The binder covers a patch of a PqqD family protein from unclassified Sorangiineae, where an exposed strand and a short loop run beside helices. The patch mixes aromatic and aliphatic side chains with acidic ones.

Target: MGIDADGRVLIAQNVHVREFDGELVILDLAKGDYFGINEIGARLWRGLEMGKSCAELARDLATEYDADPGLLLADLVALTDDFIAKGLVVPRASTG

Starting binder, a nanobody: DVQLVESGGGLVQAGGSLGLSCAASGTLDNVDSVGWYRQAPGKQREMVATSASDGTINYADSAKGRFTISRDNAKNTVYLQMNSLKPEDTAVYYCNYVIQLRPSLFRLYWGQGTQVTVSS

Modelled complex:
């Protein structure tokens, strides 16, 4: 089951990030794994860090890029699911 | 998984040359780029040269005209020829493979590094 479009995440513990030229390198210190994300993925990562959902980010980025928000949302959800699968972010439990 | 093993480092006098190689093994599907990085004591790791699968080659300004990256895809090996070496080239040199997992997400693999020391 993938992340819900309105779902939120937290950055996993022991994950460190360095930015250069709008792209990110992500280091998972627990596993010793390195990942790279291009500029678009970096916008998603930063939004997730700020507590935004994929739905919120899709609306923001679709306006900026003059893009179809539905297609963009699908891409952001898929990328967030990959982050979850790699253990880089964790779904945030709902708070009452 | 991908394993990278660098070789060819050592001690050389300024003005000299060294050739580095990096043998890759494991699953090498969807290689986006290969490259060489270096890290001097107390400094951050920096790019030296990269070779993308589309044929694009980039060099750091400090390496242009002196260093040449090349690759032998049949042997899964990438090379760095370093000429006209200077003491400021002293560093641990790491090879790097970048594997594309999806359009926006890449997995980076690093070797353990090989020391290059350039004496004046």
């Amino acid at each position: 089951m993938g992340i819900d479009a309105d779902g939120r995440v937290l950055i996993a513990q022991n994950v460190h990030v360095r930015e250069f030229d709008g792209e990110l390198v992500i280091l998972d210190l627990a596993k010793g794994d390195y990942f790279g994300i291009n500029e678009i993925g970096a916008r998603l990562w930063r939004g997730l860090e700020m507590g935004k959902s994929c739905a919120e980010l899709a609306r923001d980025l679709a306006t900026e890029y003059d893009a179809d928000p539905g297609l963009l949302l699908a891409d952001l959800v898929a990328l967030t699911d990959d982050f979850i699968a790699k253990g880089l972010v964790v779904p945030r439990a709902s708070t009452g | 998984d991908v394993q990278l093993v660098e070789s060819g480092g050592g001690l050389v006098q300024a003005g000299g040359s060294l050739g580095l190689s990096c043998a890759a093994s494991g699953t090498l599907d969807n290689v986006d780029s290969v490259g060489w990085y270096r890290q001097a004591p107390g400094k951050q790791r920096e790019m030296v040269a990269t070779s993308a699968s589309d044929g694009t080659i980039n060099y750091a300004d400090s390496a242009k005209g002196r260093f040449t990256i090349s690759r032998d895809n049949a042997k899964n090996t990438v090379y760095l020829q370093m000429n006209s070496l200077k003491p400021e080239d002293t560093a641990v040199y790491y090879c790097n493979y970048v594997i594309q997992l999806r359009p926006s997400l890449f997995r980076l693999y690093w070797g353990q590094g090989t020391q290059v020391t350039v004496s004046s």

Residues are numbered sequentially along each chain, not by an antibody scheme. Nothing here is measured: every structure and every effect on binding is predicted.

The binder's CDR3 loop, home to positions 100 to 108, lies along the target strand from D33 to G36 and reaches N38 and D82. Its framework residue W110 rests on target Y34. Each candidate is made from, and compared with, the best design so far, called the parent sequence.

## Candidate 1

Q: Are L to Y at position 101, P to L at 103 and R to E at 107 favourable together?

A: No, they are predicted to be highly unfavourable. In the parent, L101 and R107 touch target F35, R107 forms a salt bridge with D33, and P103 grazes N38. The candidate has no reliable pose. Glutamate could repel D33, but the mutations cannot be judged separately.

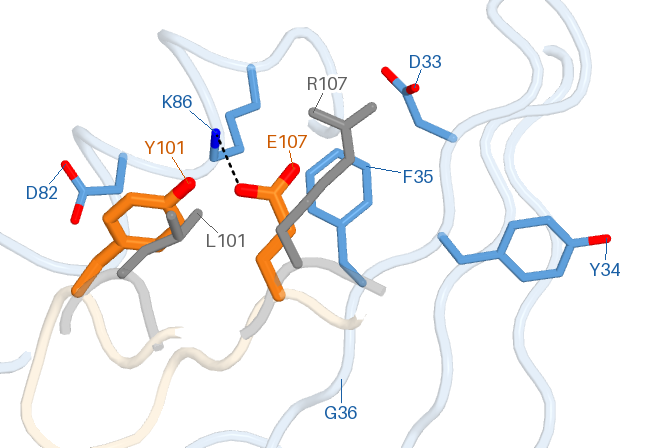
R to E at 107 and L to Y at 101 near target D33 and F35, with old side chains gray, new ones orange and target residues blue. These views use one predicted model apiece and draw its polar contacts as dashes; the text counts only contacts that most of the models share.

## Candidate 2

Q: Briefly, what does L to A at position 108 do to binding?

A: It greatly impairs predicted binding. L108 sits against target V25, Y34 and F35, and its backbone hydrogen-bonds to that of Y34. No dependable pose emerges with alanine, which is probably too short to cover this hydrophobic spot.

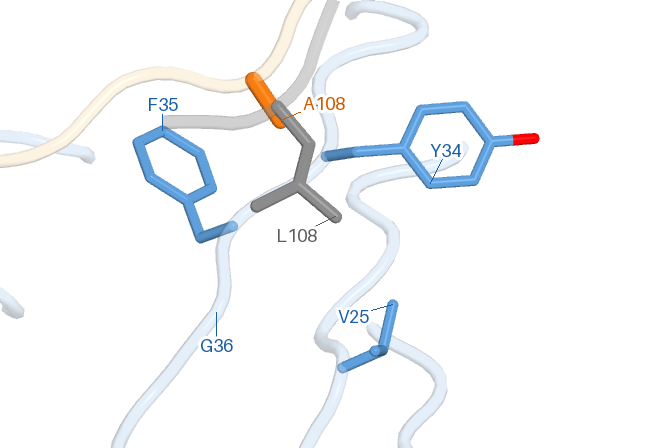
L to A at 108, laid onto the parent's pose, near target V25, Y34 and F35.

## Candidate 3

Q: Does P to Q at position 103 make a better binder than the parent sequence?

A: No, they are predicted to be on par. Both residues only brush target N38, so proline's rigid ring seems dispensable.

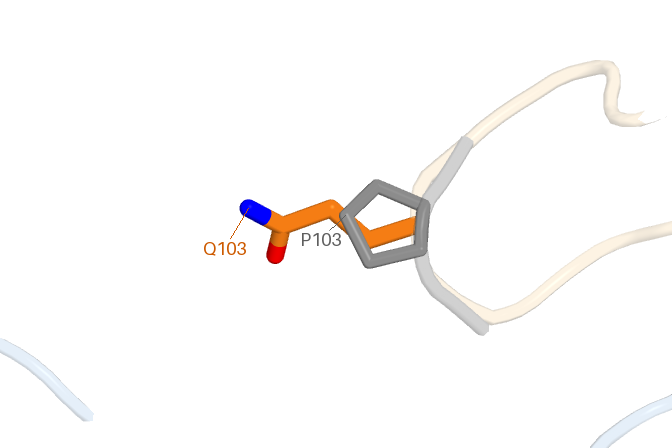
P to Q at 103, with no target residue near enough to draw.

## Candidate 4

Q: What is the binding consequence of R to W at position 102?

A: Predicted binding is sharply reduced. R102 lies against target D82 in a salt bridge, whereas tryptophan yields no trustworthy pose. A bulky, rigid ring may fit poorly against this acidic part of the helix.

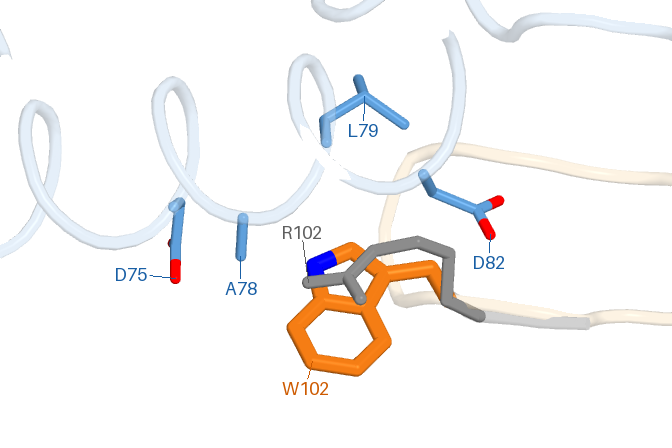
R to W at 102 near target A78, L79 and D82.

## Candidate 5

Q: Is S to K at position 104 a favourable change?

A: No, it is predicted to be very unfavourable. S104 hydrogen-bonds to target N38, both backbone to backbone and through a further link. With lysine the pose is uncertain, suggesting too little room for a long side chain.

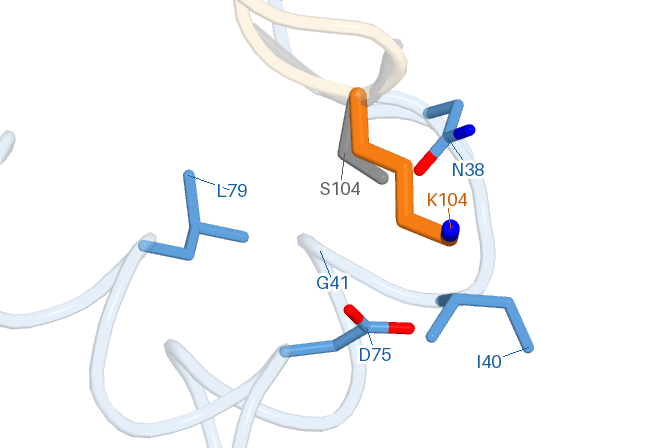
S to K at 104 near target N38, G41 and L79.

## Candidate 6

Q: How does L to W at position 108 affect binding?

A: It severely impairs modelled binding. Leucine's fit against target V25, Y34 and F35 gives way to an unresolved pose. Since alanine also fares badly, the site appears to need an intermediate size.

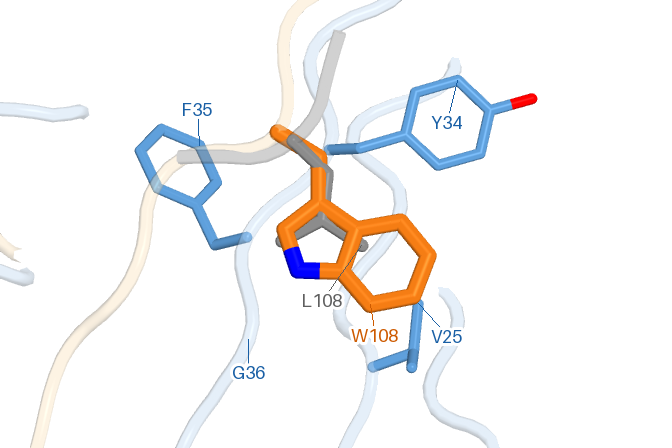
L to W at 108 near target V25, Y34 and F35.

## Candidate 7

Q: Do R to Q at position 102, F to W at 106 and R to T at 107 together make a better binder?

A: No, a far poorer one is predicted. The parent's arginines form salt bridges with target D82 and D33, while F106 lies over G36 and pairs with its backbone. The candidate cannot be placed reliably, and no single mutation can be blamed.

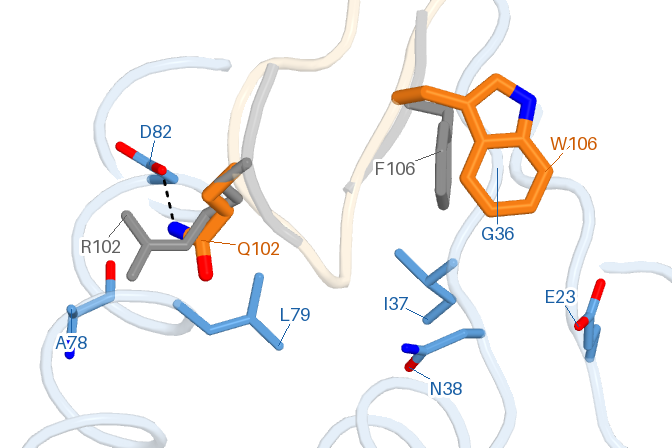
F to W at 106 and R to Q at 102 near target G36, N38, L79 and D82.

## Candidate 8

Q: What follows for binding from L to Y at position 105?

A: Predicted binding is reduced. L105 rests on target F35, but tyrosine gives no secure pose. Its stiff ring and polar hydroxyl may suit this hydrophobic recess less well than an aliphatic chain.

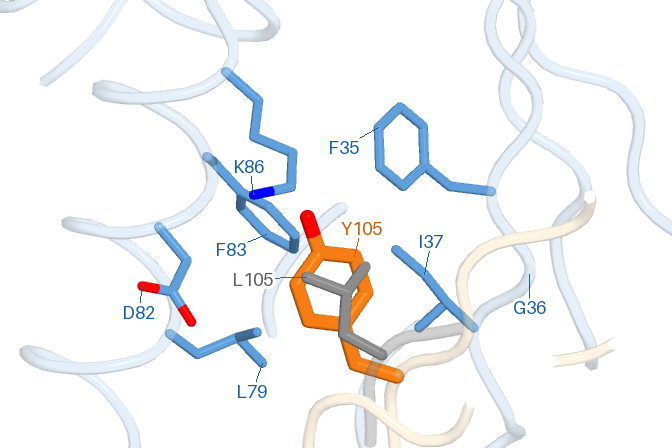
L to Y at 105 near target F35, I37, L79 and F83.

## Candidate 9

Q: Is L to M at position 108 favourable?

A: No, it is predicted to be unfavourable, though less so than alanine or tryptophan. The pose is again unclear. Methionine is close to leucine in size, so packing on target V25, Y34 and F35 may also depend on a branched shape.

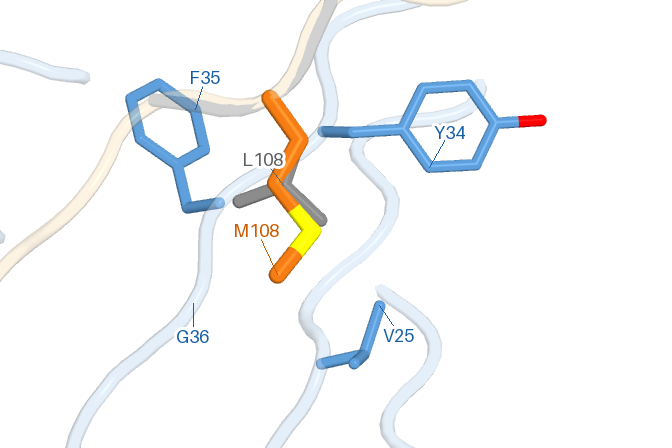
L to M at 108 near target V25, Y34 and F35.

## Candidate 10

Q: In brief, what does F to N at position 106 do?

A: It impairs predicted binding. F106 covers target G36 and hydrogen-bonds to its backbone, while asparagine leaves the pose in doubt. Glycine exposes a flat stretch of strand, which a ring probably covers better than a small polar group.

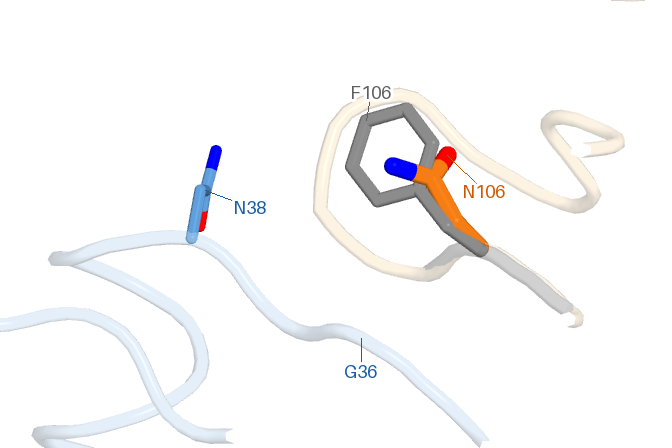
F to N at 106 near target G36 and N38.

## Candidate 11

Q: Does R to Q at position 102, on its own, make a better binder?

A: Yes, it is predicted to bind better. The salt bridge with target D82 becomes a hydrogen bond, and glutamine also touches L79. A shorter polar chain may settle more closely against the helix, so charge seems unnecessary here. This mutation alone therefore cannot account for candidate 7. The candidate becomes the parent sequence.

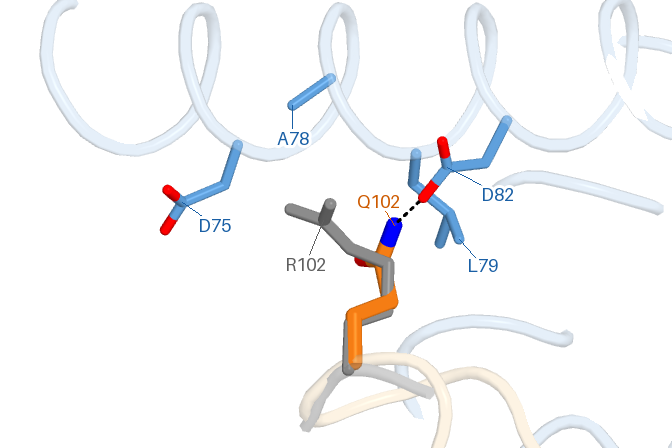
R to Q at 102 near target L79 and D82.

## Candidate 12

Q: What is the binding consequence of L to G at position 105?

A: Predicted binding is greatly reduced. In the new parent, L105 nestles among target F35, L79 and F83. Glycine gives no convincing pose, presumably because it empties that recess and loosens the loop.

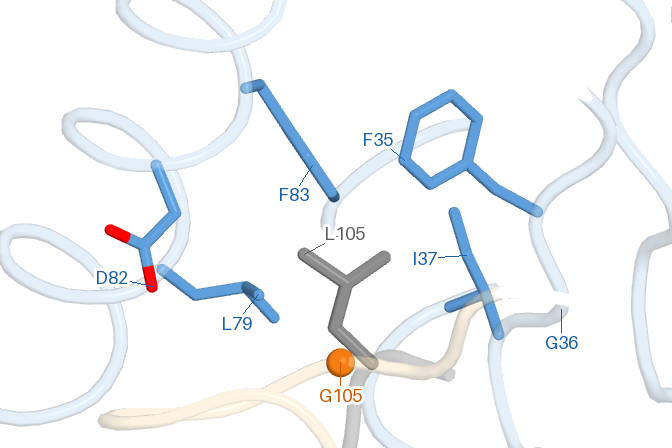
L to G at 105, laid onto the parent's pose, near target F35, L79 and F83.

## Candidate 13

Q: Is P to K at position 103 a favourable change?

A: Yes, it is predicted to be favourable. The backbone hydrogen bond to target N38 persists, and contact with L79 passes from binder L105 to S104. These shifts do not clearly explain the gain. Attraction to the nearby target D75 may help, which would fit neutral glutamine making no difference. Lysine is carried forward.

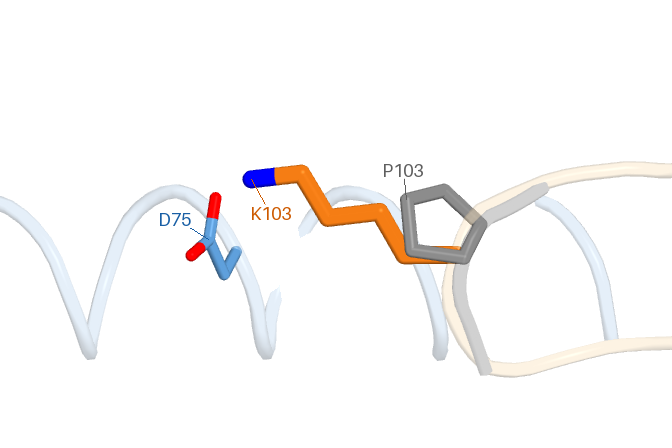
P to K at 103 near target D75.

## Candidate 14

Q: How does S to T at position 104 affect binding?

A: It strongly impairs predicted binding. Threonine keeps the backbone pairing with target N38 and the contact with L79, but loses serine's other hydrogen bond to N38 and presses on N38 and G41. Binder Q102 also gains packing on D82, and F106 on N38, without compensating. As with lysine, the likely trouble is crowding, here from just an extra methyl group.

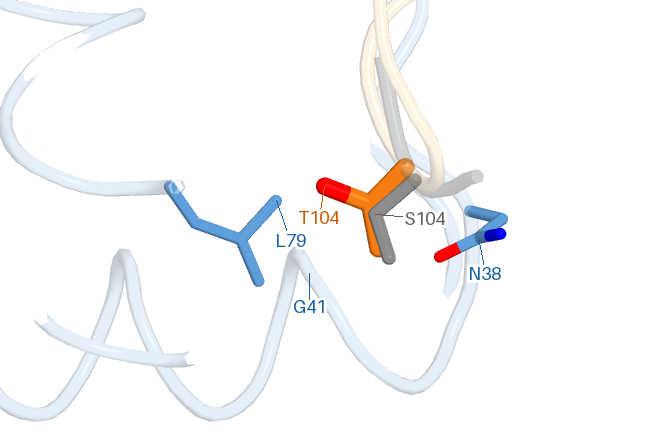
S to T at 104 near target N38, G41 and L79.

## Candidate 15

Q: Does L to M at position 105 make a better binder than the parent sequence?

A: No, they are expected to be on par. Methionine keeps leucine's contacts with target F35 and F83 and also reaches I37 and L79. The recess seems to accept either aliphatic chain, and wider contact brings no evident gain. The parent keeps leucine.

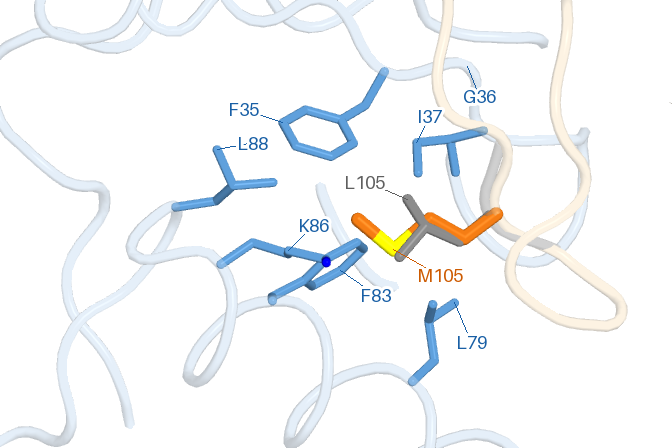
L to M at 105 near target F35, I37, L79 and F83.

## Candidate 16

Q: What follows for binding from L to M at position 101?

A: Modelled binding is much reduced. L101 leans on target F35, and methionine produces no reliable pose. Leucine's compact branch may brace the loop, although this contact alone hardly explains so large a loss.

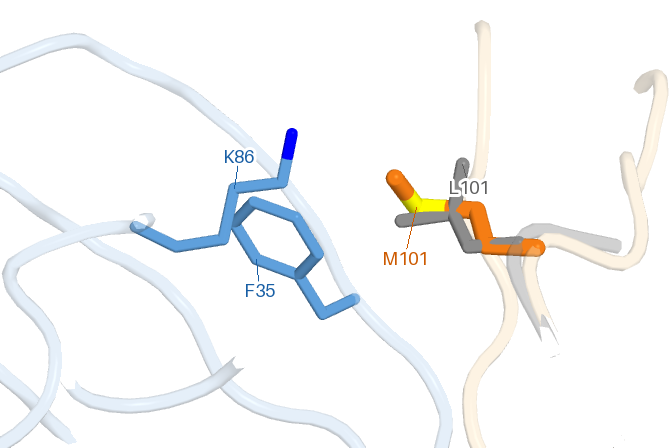
L to M at 101 near target F35 and K86.

## Candidate 17

Q: Are Q to R at position 100, L to M at 105 and R to K at 107 favourable together?

A: Yes, the set is predicted to be favourable. Neither residue at 100 touches the target steadily. M105 again extends to target I37 and L79, while K107 preserves the packing on D33 and F35 and the salt bridge with D33. Methionine alone is neutral, so the gain probably involves another mutation or the combination, but the contacts do not say which. All three enter the parent sequence.

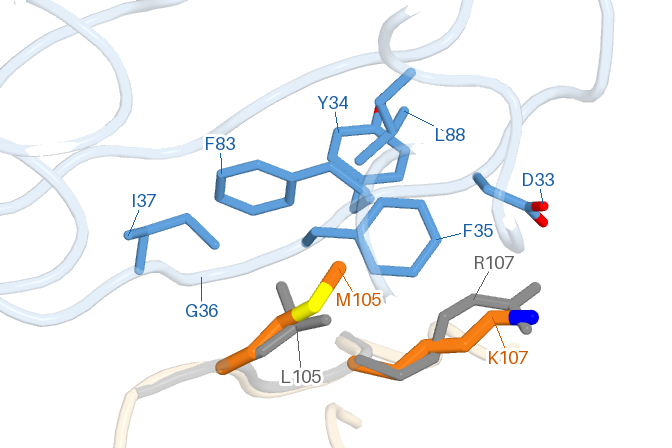
L to M at 105 and R to K at 107 near target D33, F35, I37 and F83.

## Candidate 18

Q: Briefly, what do T to S at position 56, I to T at 57 and L to I at 108 do together?

A: They have essentially no predicted effect. Positions 56 and 57, in CDR2, make no lasting target contact before or after. I108 retains leucine's packing on target Y34 and F35 and its backbone bond to Y34, consistent with a preference for a branched chain of this size. The parent sequence stays.

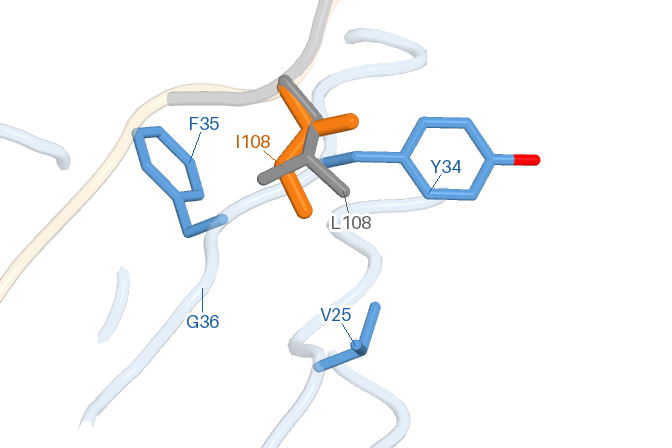
L to I at 108 near target V25, Y34 and F35.

## What the target favours

The best design overall is candidate 17: DVQLVESGGGLVQAGGSLGLSCAASGTLDNVDSVGWYRQAPGKQREMVATSASDGTINYADSAKGRFTISRDNAKNTVYLQMNSLKPEDTAVYYCNYVIRLQKSMFKLYWGQGTQVTVSS

It carries Q to R at position 100, R to Q at 102, P to K at 103, L to M at 105 and R to K at 107. It is predicted to bind far better than the start, with a confidently modelled interface in which K103 forms a salt bridge with target D75.

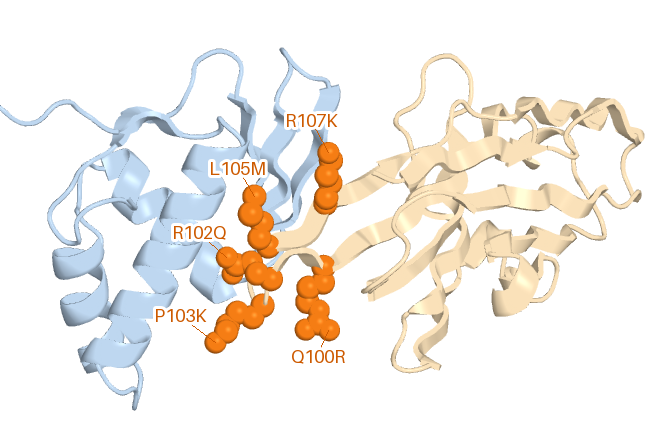
The whole final complex, with the target pale blue, the binder pale orange and side chains that differ from the start as orange spheres.

The predictions favour a CDR3 whose backbone pairs with target Y34, G36 and N38 through binder positions 108, 106 and 104. Around target F35 they favour hydrophobic chains of particular shapes: leucine at 101, leucine or methionine at 105, and leucine or isoleucine at 108. Phenylalanine at 106 covers G36, while the unvaried W110 rests on Y34. The acidic residues suit polar partners: glutamine at 102 for D82, lysine at 103 for D75, and lysine or arginine at 107 for D33.

They disfavour enlarging the serine at 104, cutting back the hydrophobic chains at 105, 106 or 108, placing large rings at 102, 105 or 108, and using methionine at 101 or 108.